We started from a 120-residue nanobody set against the UPF0102 protein DRH79_02240 from a Cloacimonadota bacterium, or possibly one domain of it. Every structure and binding outcome here was computed, and none was measured.

The target: MNLEHNKRLGQSGEDSAVDFLLSNGYKIITRNYHSAYGEIDIIALKDDTIVFIEVKTRSSNTEAALNSVSVSKQTKLTKTASIFLSQHTSYEQLATRFDVISIIHKSNRQQLNHLKDAF

The starting nanobody: QVQLQESGGGLVQAGGSLRLSCAASGSISKIIFMDWDRQAPGKQRELVATISSLGYTNYADSVKGRFTISRDNAKNTVYLQMNSLKPEDTAVYYCNAEQPESGGSIRTYWGQGTQVTVSS

The two are predicted to dock like this:
Amino acid sequence: MNLEHNKRLGQSGEDSAVDFLLSNGYKIITRNYHSAYGEIDIIALKDDTIVFIEVKTRSSNTEAALNSVSVSKQTKLTKTASIFLSQHTSYEQLATRFDVISIIHKSNRQQLNHLKDAF
Amino acid sequence: QVQLQESGGGLVQAGGSLRLSCAASGSISKIIFMDWDRQAPGKQRELVATISSLGYTNYADSVKGRFTISRDNAKNTVYLQMNSLKPEDTAVYYCNAEQPESGGSIRTYWGQGTQVTVSS
């Protein structure tokens, strides 16, 4: 699903992703959650589902890499999500999902693409 | 089996402050969010502030910079500090808590509400 989001002065790509998620009925559990394996940019809740979100920011339309996440990065994200669930057992019974939010800065505009269930 | 008890509402002049409290009891170890909502007469209930079990907070735009949500884990109590109150903040304020249950669904528990009235 491709959604355009107007860029605000000084707003980072991750902040834009949070604003988009909030306006689409997500609740943010935390940001920048790290483990020995890596970091998850945003962890959110929607429809009884824990959503682990990778935010990618680009300055061009090199779309082949826009929504993709390398196998190495997928492994790091999956391991970090497992650590999160083991340390925060209140969430362990909920379904989980991995999403990618891609933000493209073109001229003076942002284009936001939210790929649900990316891997 | 979560019980929520709000307190701290009342009548206050515009520009004043109130602090709402929400004490949680019962089977509360798995609560993942505690929120404050409000409902003014003739209007839909709206989210005011939320705090996650990891301490991440968010606010409605209409209250940003004026209201602060916080949590005292030792007392199992969530607070809403409301500063610079305006007549449009007049509403019944409700505490709620979200808790996952067996089977992976989330149940929401609601308090009874506390009236906040801001006079001009």

Numbering ran sequentially along each chain, without an antibody scheme. The binder lay across a target strand, Lys27 to Arg31, and the helices and loops beside it. Its CDR1 covered the strand and reached the target's Ser90 and Tyr91, CDR2 spread from the strand toward Phe84 and His88, and CDR3 met loops around Asp48 and Leu94. The binder's Asp35 and Glu98 both formed salt bridges with the target's Lys27. Each mutant was compared with the parent, meaning the best design up to then.

We began with F33W/L54R/I106W. The binder's Phe33 had rested on the target's Lys27, Ile28, Ile29 and Leu45, its Leu54 on Thr30, Phe84, His88 and Tyr91, and its Ile106 on Leu45, Asp48 and Leu94. Following these changes, the complex was predicted to be far less stable. No reliable pose emerged. Crowding seemed plausible with three larger side chains, but none could be singled out.

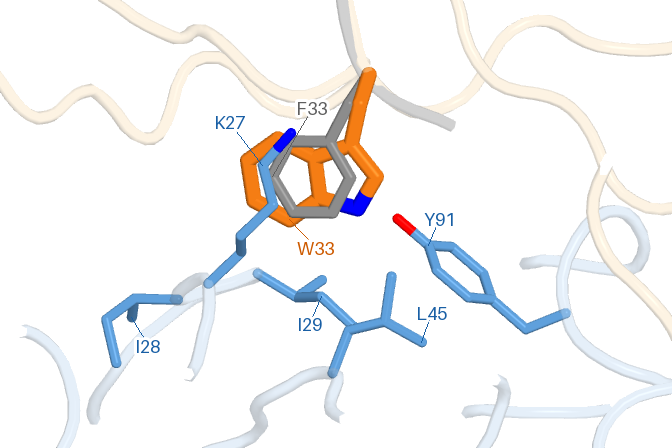
F33W on the parent's pose, with the old side chain gray, the new one orange and the target's Lys27, Ile28, Ile29, Leu45 and Tyr91 blue. Dashes in these pictures mark polar contacts in a single prediction; a bond that most other predictions lack is treated as absent in the text.

Next came I106V alone, shortening the CDR3 side chain that touched the target's Leu45, Asp48 and Leu94. Per the model, binding moved sharply downward. The mutant could not be placed with confidence, and no contacts were available to explain so large an effect from one methyl group.

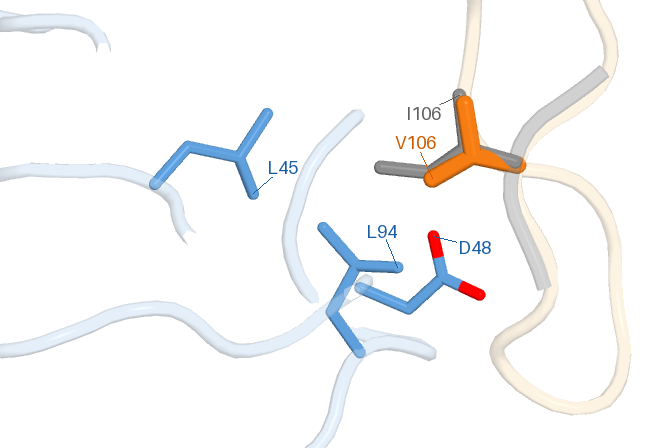
I106V on the parent's pose, near the target's Leu45, Asp48 and Leu94.

In Y56L/G103Y/S105R, CDR2 gave up Tyr56, which had lain along the target's Ile28 to Arg31, while CDR3's Gly103 and Ser105 had only grazed Gln93 and Asp48. The set amounted to a predicted downgrade to binding. The nanobody adopted a different pose, with Leu56 against the target's Ala81, Ser82 and Thr96, and neither Tyr103 nor Arg105 in steady contact. Any of the changes might have displaced it.

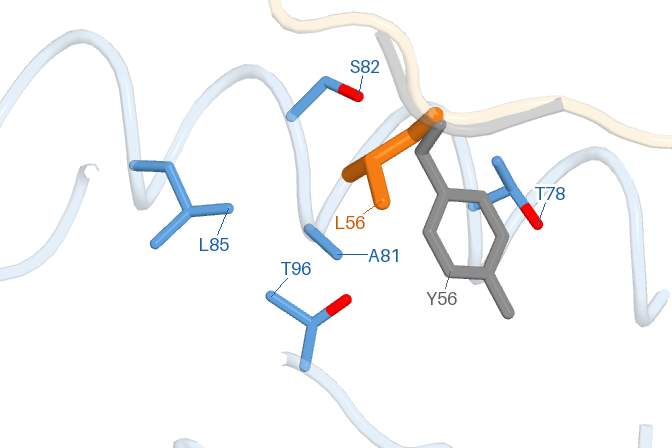
Y56L, with the parent laid onto the mutant's pose, near the target's Ala81, Ser82 and Thr96.

F33W was then tried by itself, enlarging the CDR1 ring that covered the target's Lys27 to Ile29 and Leu45. Binding-wise, the mutant was predicted to be badly impaired. It found no dependable pose, suggesting that this spot had too little room for an indole.

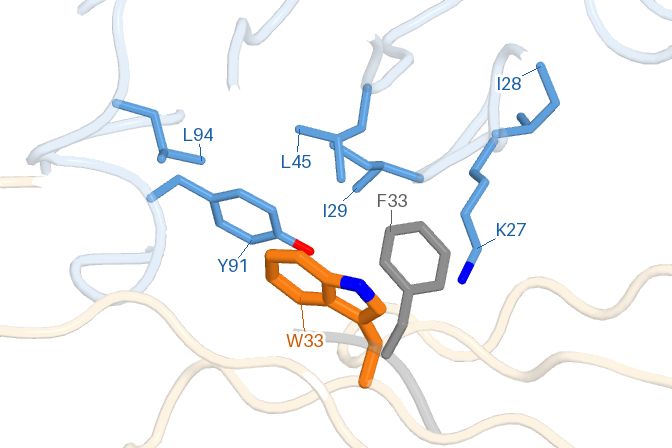
F33W on the parent's pose, among the target's Lys27, Ile28, Ile29, Leu45, Tyr91 and Leu94.

D35Y put an aromatic ring in place of the CDR1 aspartate paired with the target's Lys27. In a word, the prediction was worse. The pose changed, and Tyr35 made no lasting contact with the target. The salt bridge had probably helped locate the binder, though the added bulk could also have mattered.

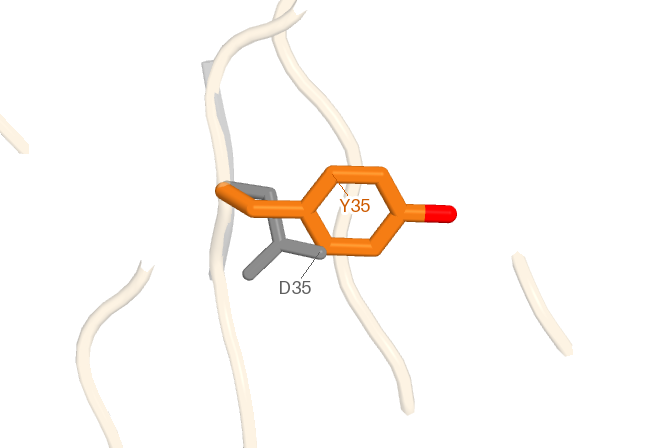
D35Y, with the parent laid onto the mutant's pose and no target residue close enough to draw.

K30R/L54W/E98Y touched every CDR. The binder's Lys30 had leaned on the target's Ser90, Leu54 had nestled by Phe84, His88 and Tyr91, and Glu98 had paired with Lys27. Afterward, the modelled complex was much less stable. Its arrangement was uncertain, and the effect of two bulky rings could not be separated from that of the arginine.

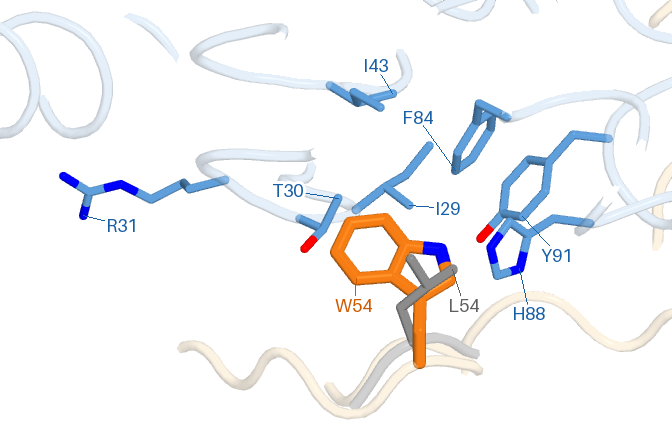
L54W on the parent's pose, near the target's Thr30, Phe84, His88 and Tyr91.

I32E introduced a charge where CDR1's Ile32 had pressed against the target's Ser90 and Tyr91. Computed binding moved steeply downward. There was no trustworthy pose to inspect, but a carboxylate is costly to strip of water, and this patch probably offered little in return.

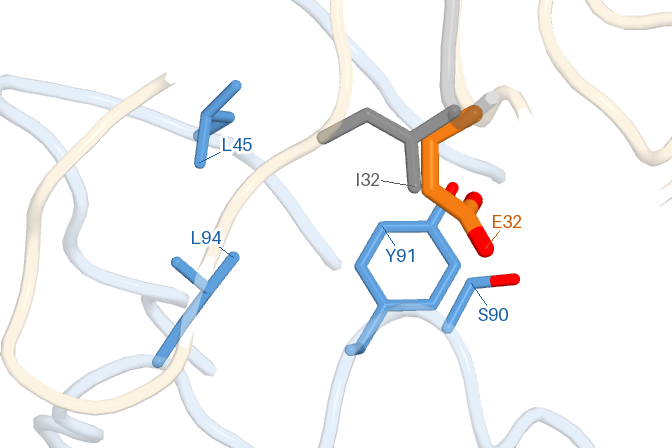
I32E on the parent's pose, near the target's Leu45, Ser90, Tyr91 and Leu94.

E101Q/S105T/I106V stayed within CDR3. Glu101 and Ser105 had brushed the target's Gln93 and Asp48, and Ile106 had touched Leu45, Asp48 and Leu94. Together they made a predicted upgrade to binding, and this mutant became the parent. Gln101 still only skimmed Gln93, but Thr105 settled against Asp48. Val106 left Leu45, kept its other contacts and added a backbone hydrogen bond to Asp48, while the binder's Glu98 drew against Lys27. Since I106V alone had fared so poorly, the accompanying changes presumably helped the loop seat differently, though their shares were unknown.

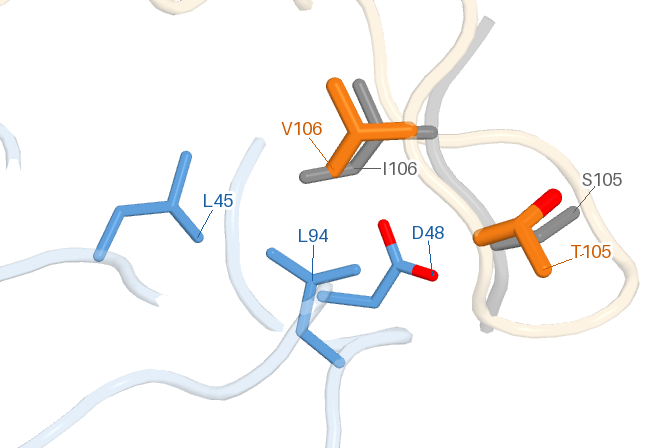
I106V and S105T beside the target's Leu45, Asp48 and Leu94.

S53D altered the CDR2 serine that was hydrogen-bonded to the target's Tyr91. Predicted binding was improved, and the change was carried forward. Asp53 kept the bond and also lay against Tyr91. A carboxylate is a strong acceptor for a tyrosine hydroxyl, which may have outweighed the contacts lost elsewhere: the binder's Ile32 with Ser90, Leu54 with Tyr91, and Val106's packing with Asp48.

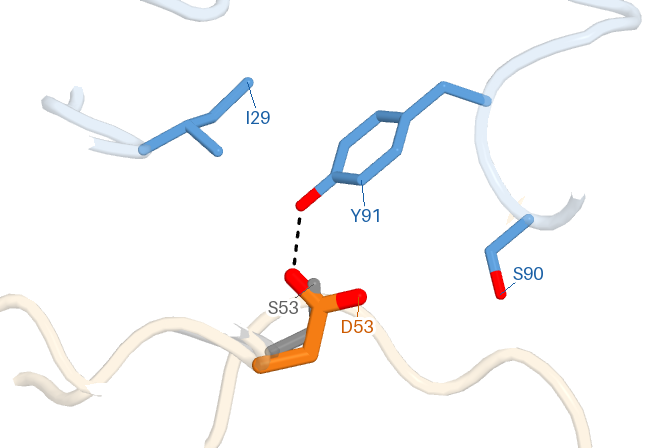
S53D beside the target's Ile29, Ser90 and Tyr91.

Y56Q replaced the CDR2 tyrosine that followed the target's Ile28 to Arg31 and by now also hydrogen-bonded to Arg31. The computed verdict was roughly neutral, so the parent stayed. Gln56 covered the same stretch without that bond. The binder's Asn58 reached the target's Ile28, and its Lys64 paired with Asp19, although its Asp61 came close to that same acid. Its Lys30 lost a salt bridge the parent had with Glu92, and Leu54 left Phe84. Gains and losses apparently balanced, and the ring seemed dispensable.

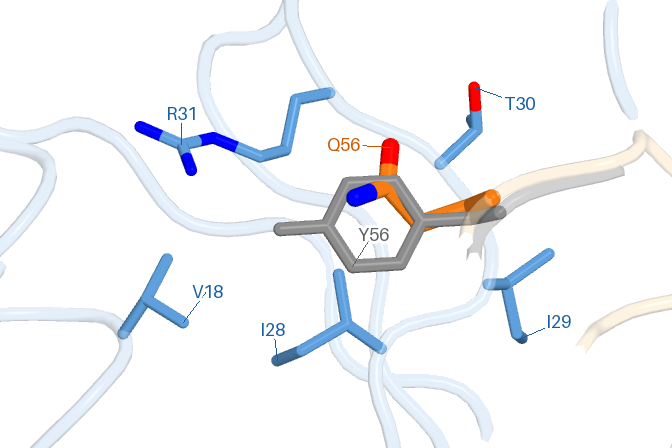
Y56Q along the target's Ile28, Ile29, Thr30 and Arg31.

With I32D we returned to the CDR1 isoleucine, now resting on the target's Tyr91. Following this change, the complex was expected to be far less stable. No convincing pose was found. Both acids had now given the same result, suggesting a need for a nonpolar side chain here.

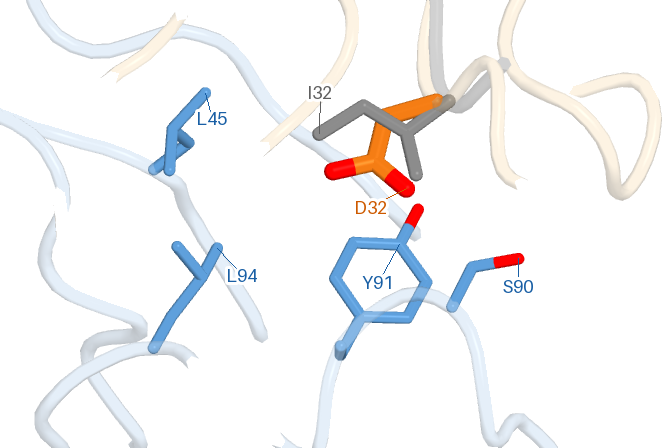
I32D on the parent's pose, near the target's Leu45, Ser90, Tyr91 and Leu94.

F33Y/S52G/Y56F changed binder residues along the target strand. Phe33 had covered Lys27 to Ile29 and Leu45, Ser52 had touched Ile29 and hydrogen-bonded to its backbone, and Tyr56 had bonded to Arg31. In the model, binding fell a long way. The placement was unresolved. Gln56 had managed without the Arg31 bond, so suspicion fell more on the hydroxyl added at 33 or removed at 52, though neither was tested alone.

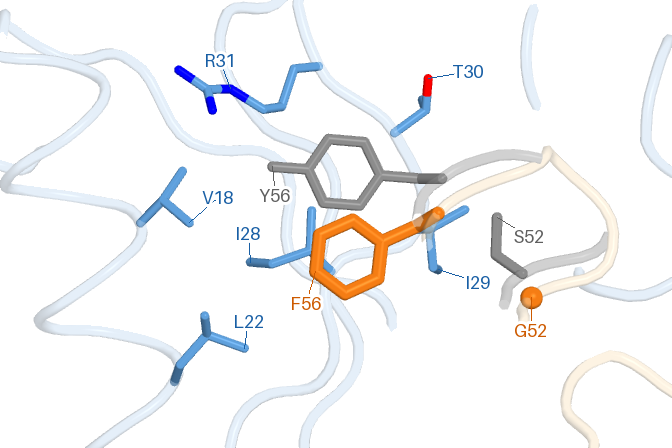
Y56F and S52G near the target's Ile28, Ile29, Thr30 and Arg31.

L54N put an amide of similar size where CDR2's leucine met the target's Thr30, Phe84 and His88. It was a large predicted downgrade. Asn54 touched Ile29 and Thr30 and hydrogen-bonded to His88, but lost Phe84. The neighboring Tyr56 also lost its contact with Ile29 and its bond to Arg31. The new polar contact seemed a poor exchange for hydrophobic packing.

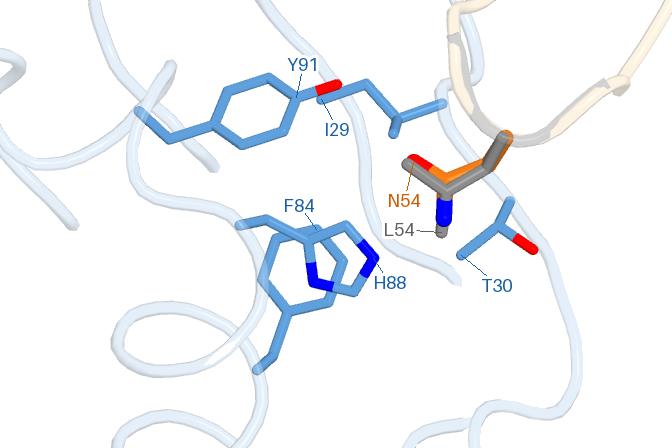
L54N among the target's Ile29, Thr30, Phe84, His88 and Tyr91.

P100Q exchanged the CDR3 proline that lay against the target's Leu94. The mutant's modelled binding was impaired. Yet Gln100 hydrogen-bonded to the backbone of Thr89, Ser90 and Glu92 to Leu94, and nestled against Ser90, Tyr91, Gln93 and Leu94. The binder's Lys30, Ile32 and Gly103 gained contacts too. None of this explained the decline, though proline's rigidity may have helped shape the loop.

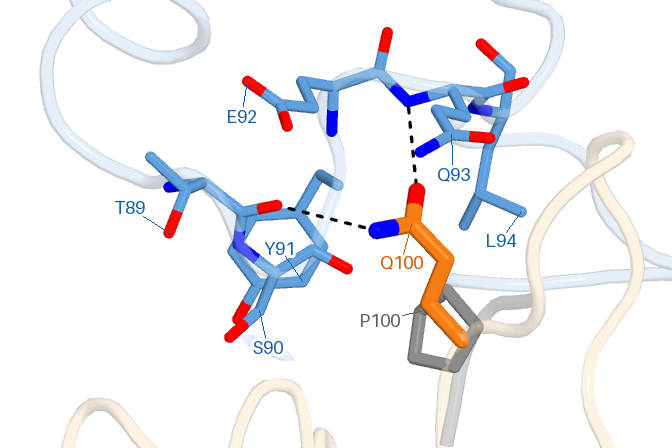
P100Q beside the target's Thr89 to Leu94.

Y56R placed a positive charge where the binder's tyrosine ran along the strand and bonded to the target's Arg31. The prediction, in short, was much worse. No pose could be trusted. Since neutral glutamine had been tolerated, repulsion from Arg31 was a reasonable guess.

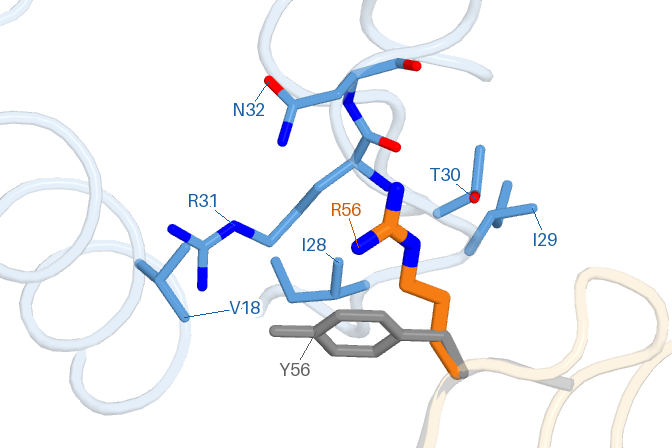
Y56R on the parent's pose, near the target's Ile28 to Asn32.

F33L removed the CDR1 ring from the target's Lys27, Ile28, Ile29 and Leu45. The complex was computed to be about equally stable, and the parent was retained. Leu33 held only Lys27 and Ile29, but the binder's Ile32 picked up Leu45 and Leu54 regained Tyr91, while Lys30 lost its bridge to Glu92. Neighbors apparently could compensate for a smaller hydrophobe here, whereas tryptophan had not been accommodated.

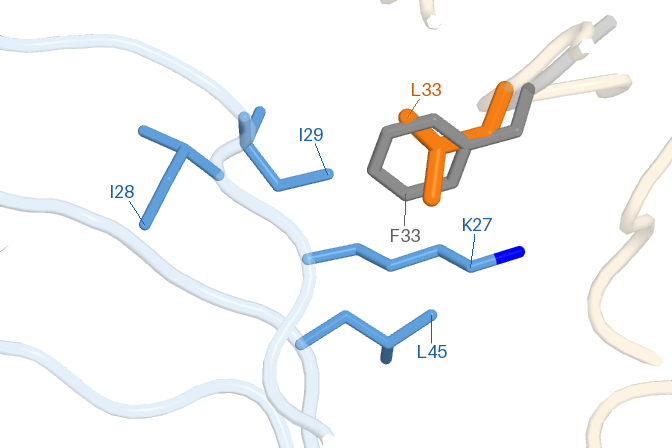
F33L beside the target's Lys27, Ile28, Ile29 and Leu45.

E98L removed the charge from the CDR3 glutamate that both touched the target's Lys27 and formed a salt bridge with it. Per the model, binding moved upward, and the change was kept. Leu98 still lay against the lysine, which retained the binder's Asp35 and gained a hydrogen bond from Thr50. Perhaps one acid was enough, leaving leucine to cover the lysine's hydrocarbon stem without the cost of burying another charge.

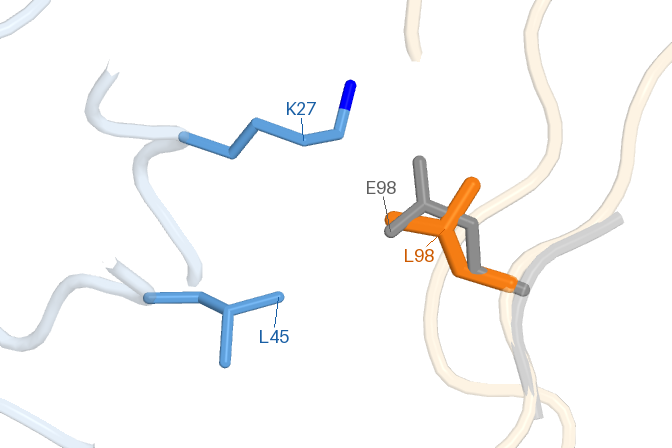
E98L beside the target's Lys27 and Leu45.

That mutant was the best design overall. It carried S53D/E98L/E101Q/S105T/I106V, had a confidently modelled interface and was predicted to bind far better than the start.

The final nanobody: QVQLQESGGGLVQAGGSLRLSCAASGSISKIIFMDWDRQAPGKQRELVATISDLGYTNYADSVKGRFTISRDNAKNTVYLQMNSLKPEDTAVYYCNALQPQSGGTVRTYWGQGTQVTVSS

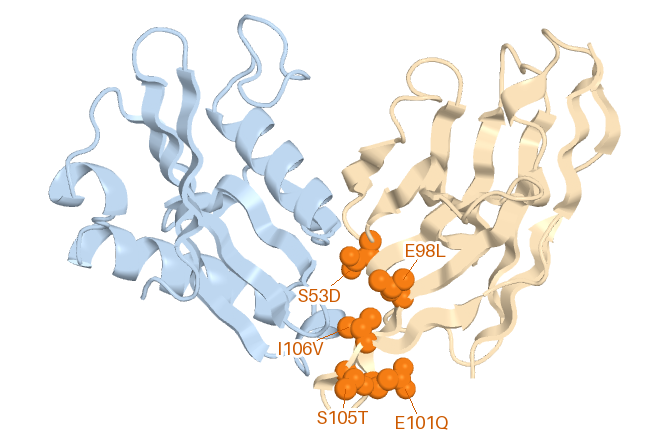
The whole final complex, with the target pale blue, the binder pale orange and side chains differing from the start as orange spheres.

So what did this target want? Along its strand, the predictions favored a medium-sized hydrophobe at binder position 33, phenylalanine or leucine, and an uncharged tyrosine or glutamine at 56. Ser52 held the strand's backbone, though its worth was never isolated. The target's Lys27 was best served by the binder's Asp35, with Thr50 alongside and leucine at 98. Around the target's Tyr91 and Phe84, the predictions favored nonpolar Ile32 and Leu54 in the binder, with Asp53 accepting the tyrosine's hydrogen bond. In CDR3 they favored keeping Pro100 and taking Gln101, Thr105 and Val106 as a set.

They argued against acids at 32, tryptophan at 33, tyrosine at 35, asparagine at 54, arginine at 56 and valine at 106 on its own. They also gave no reason to chase hydrogen bonds for their own sake, since both Asn54 and Gln100 added them while predicted binding fell.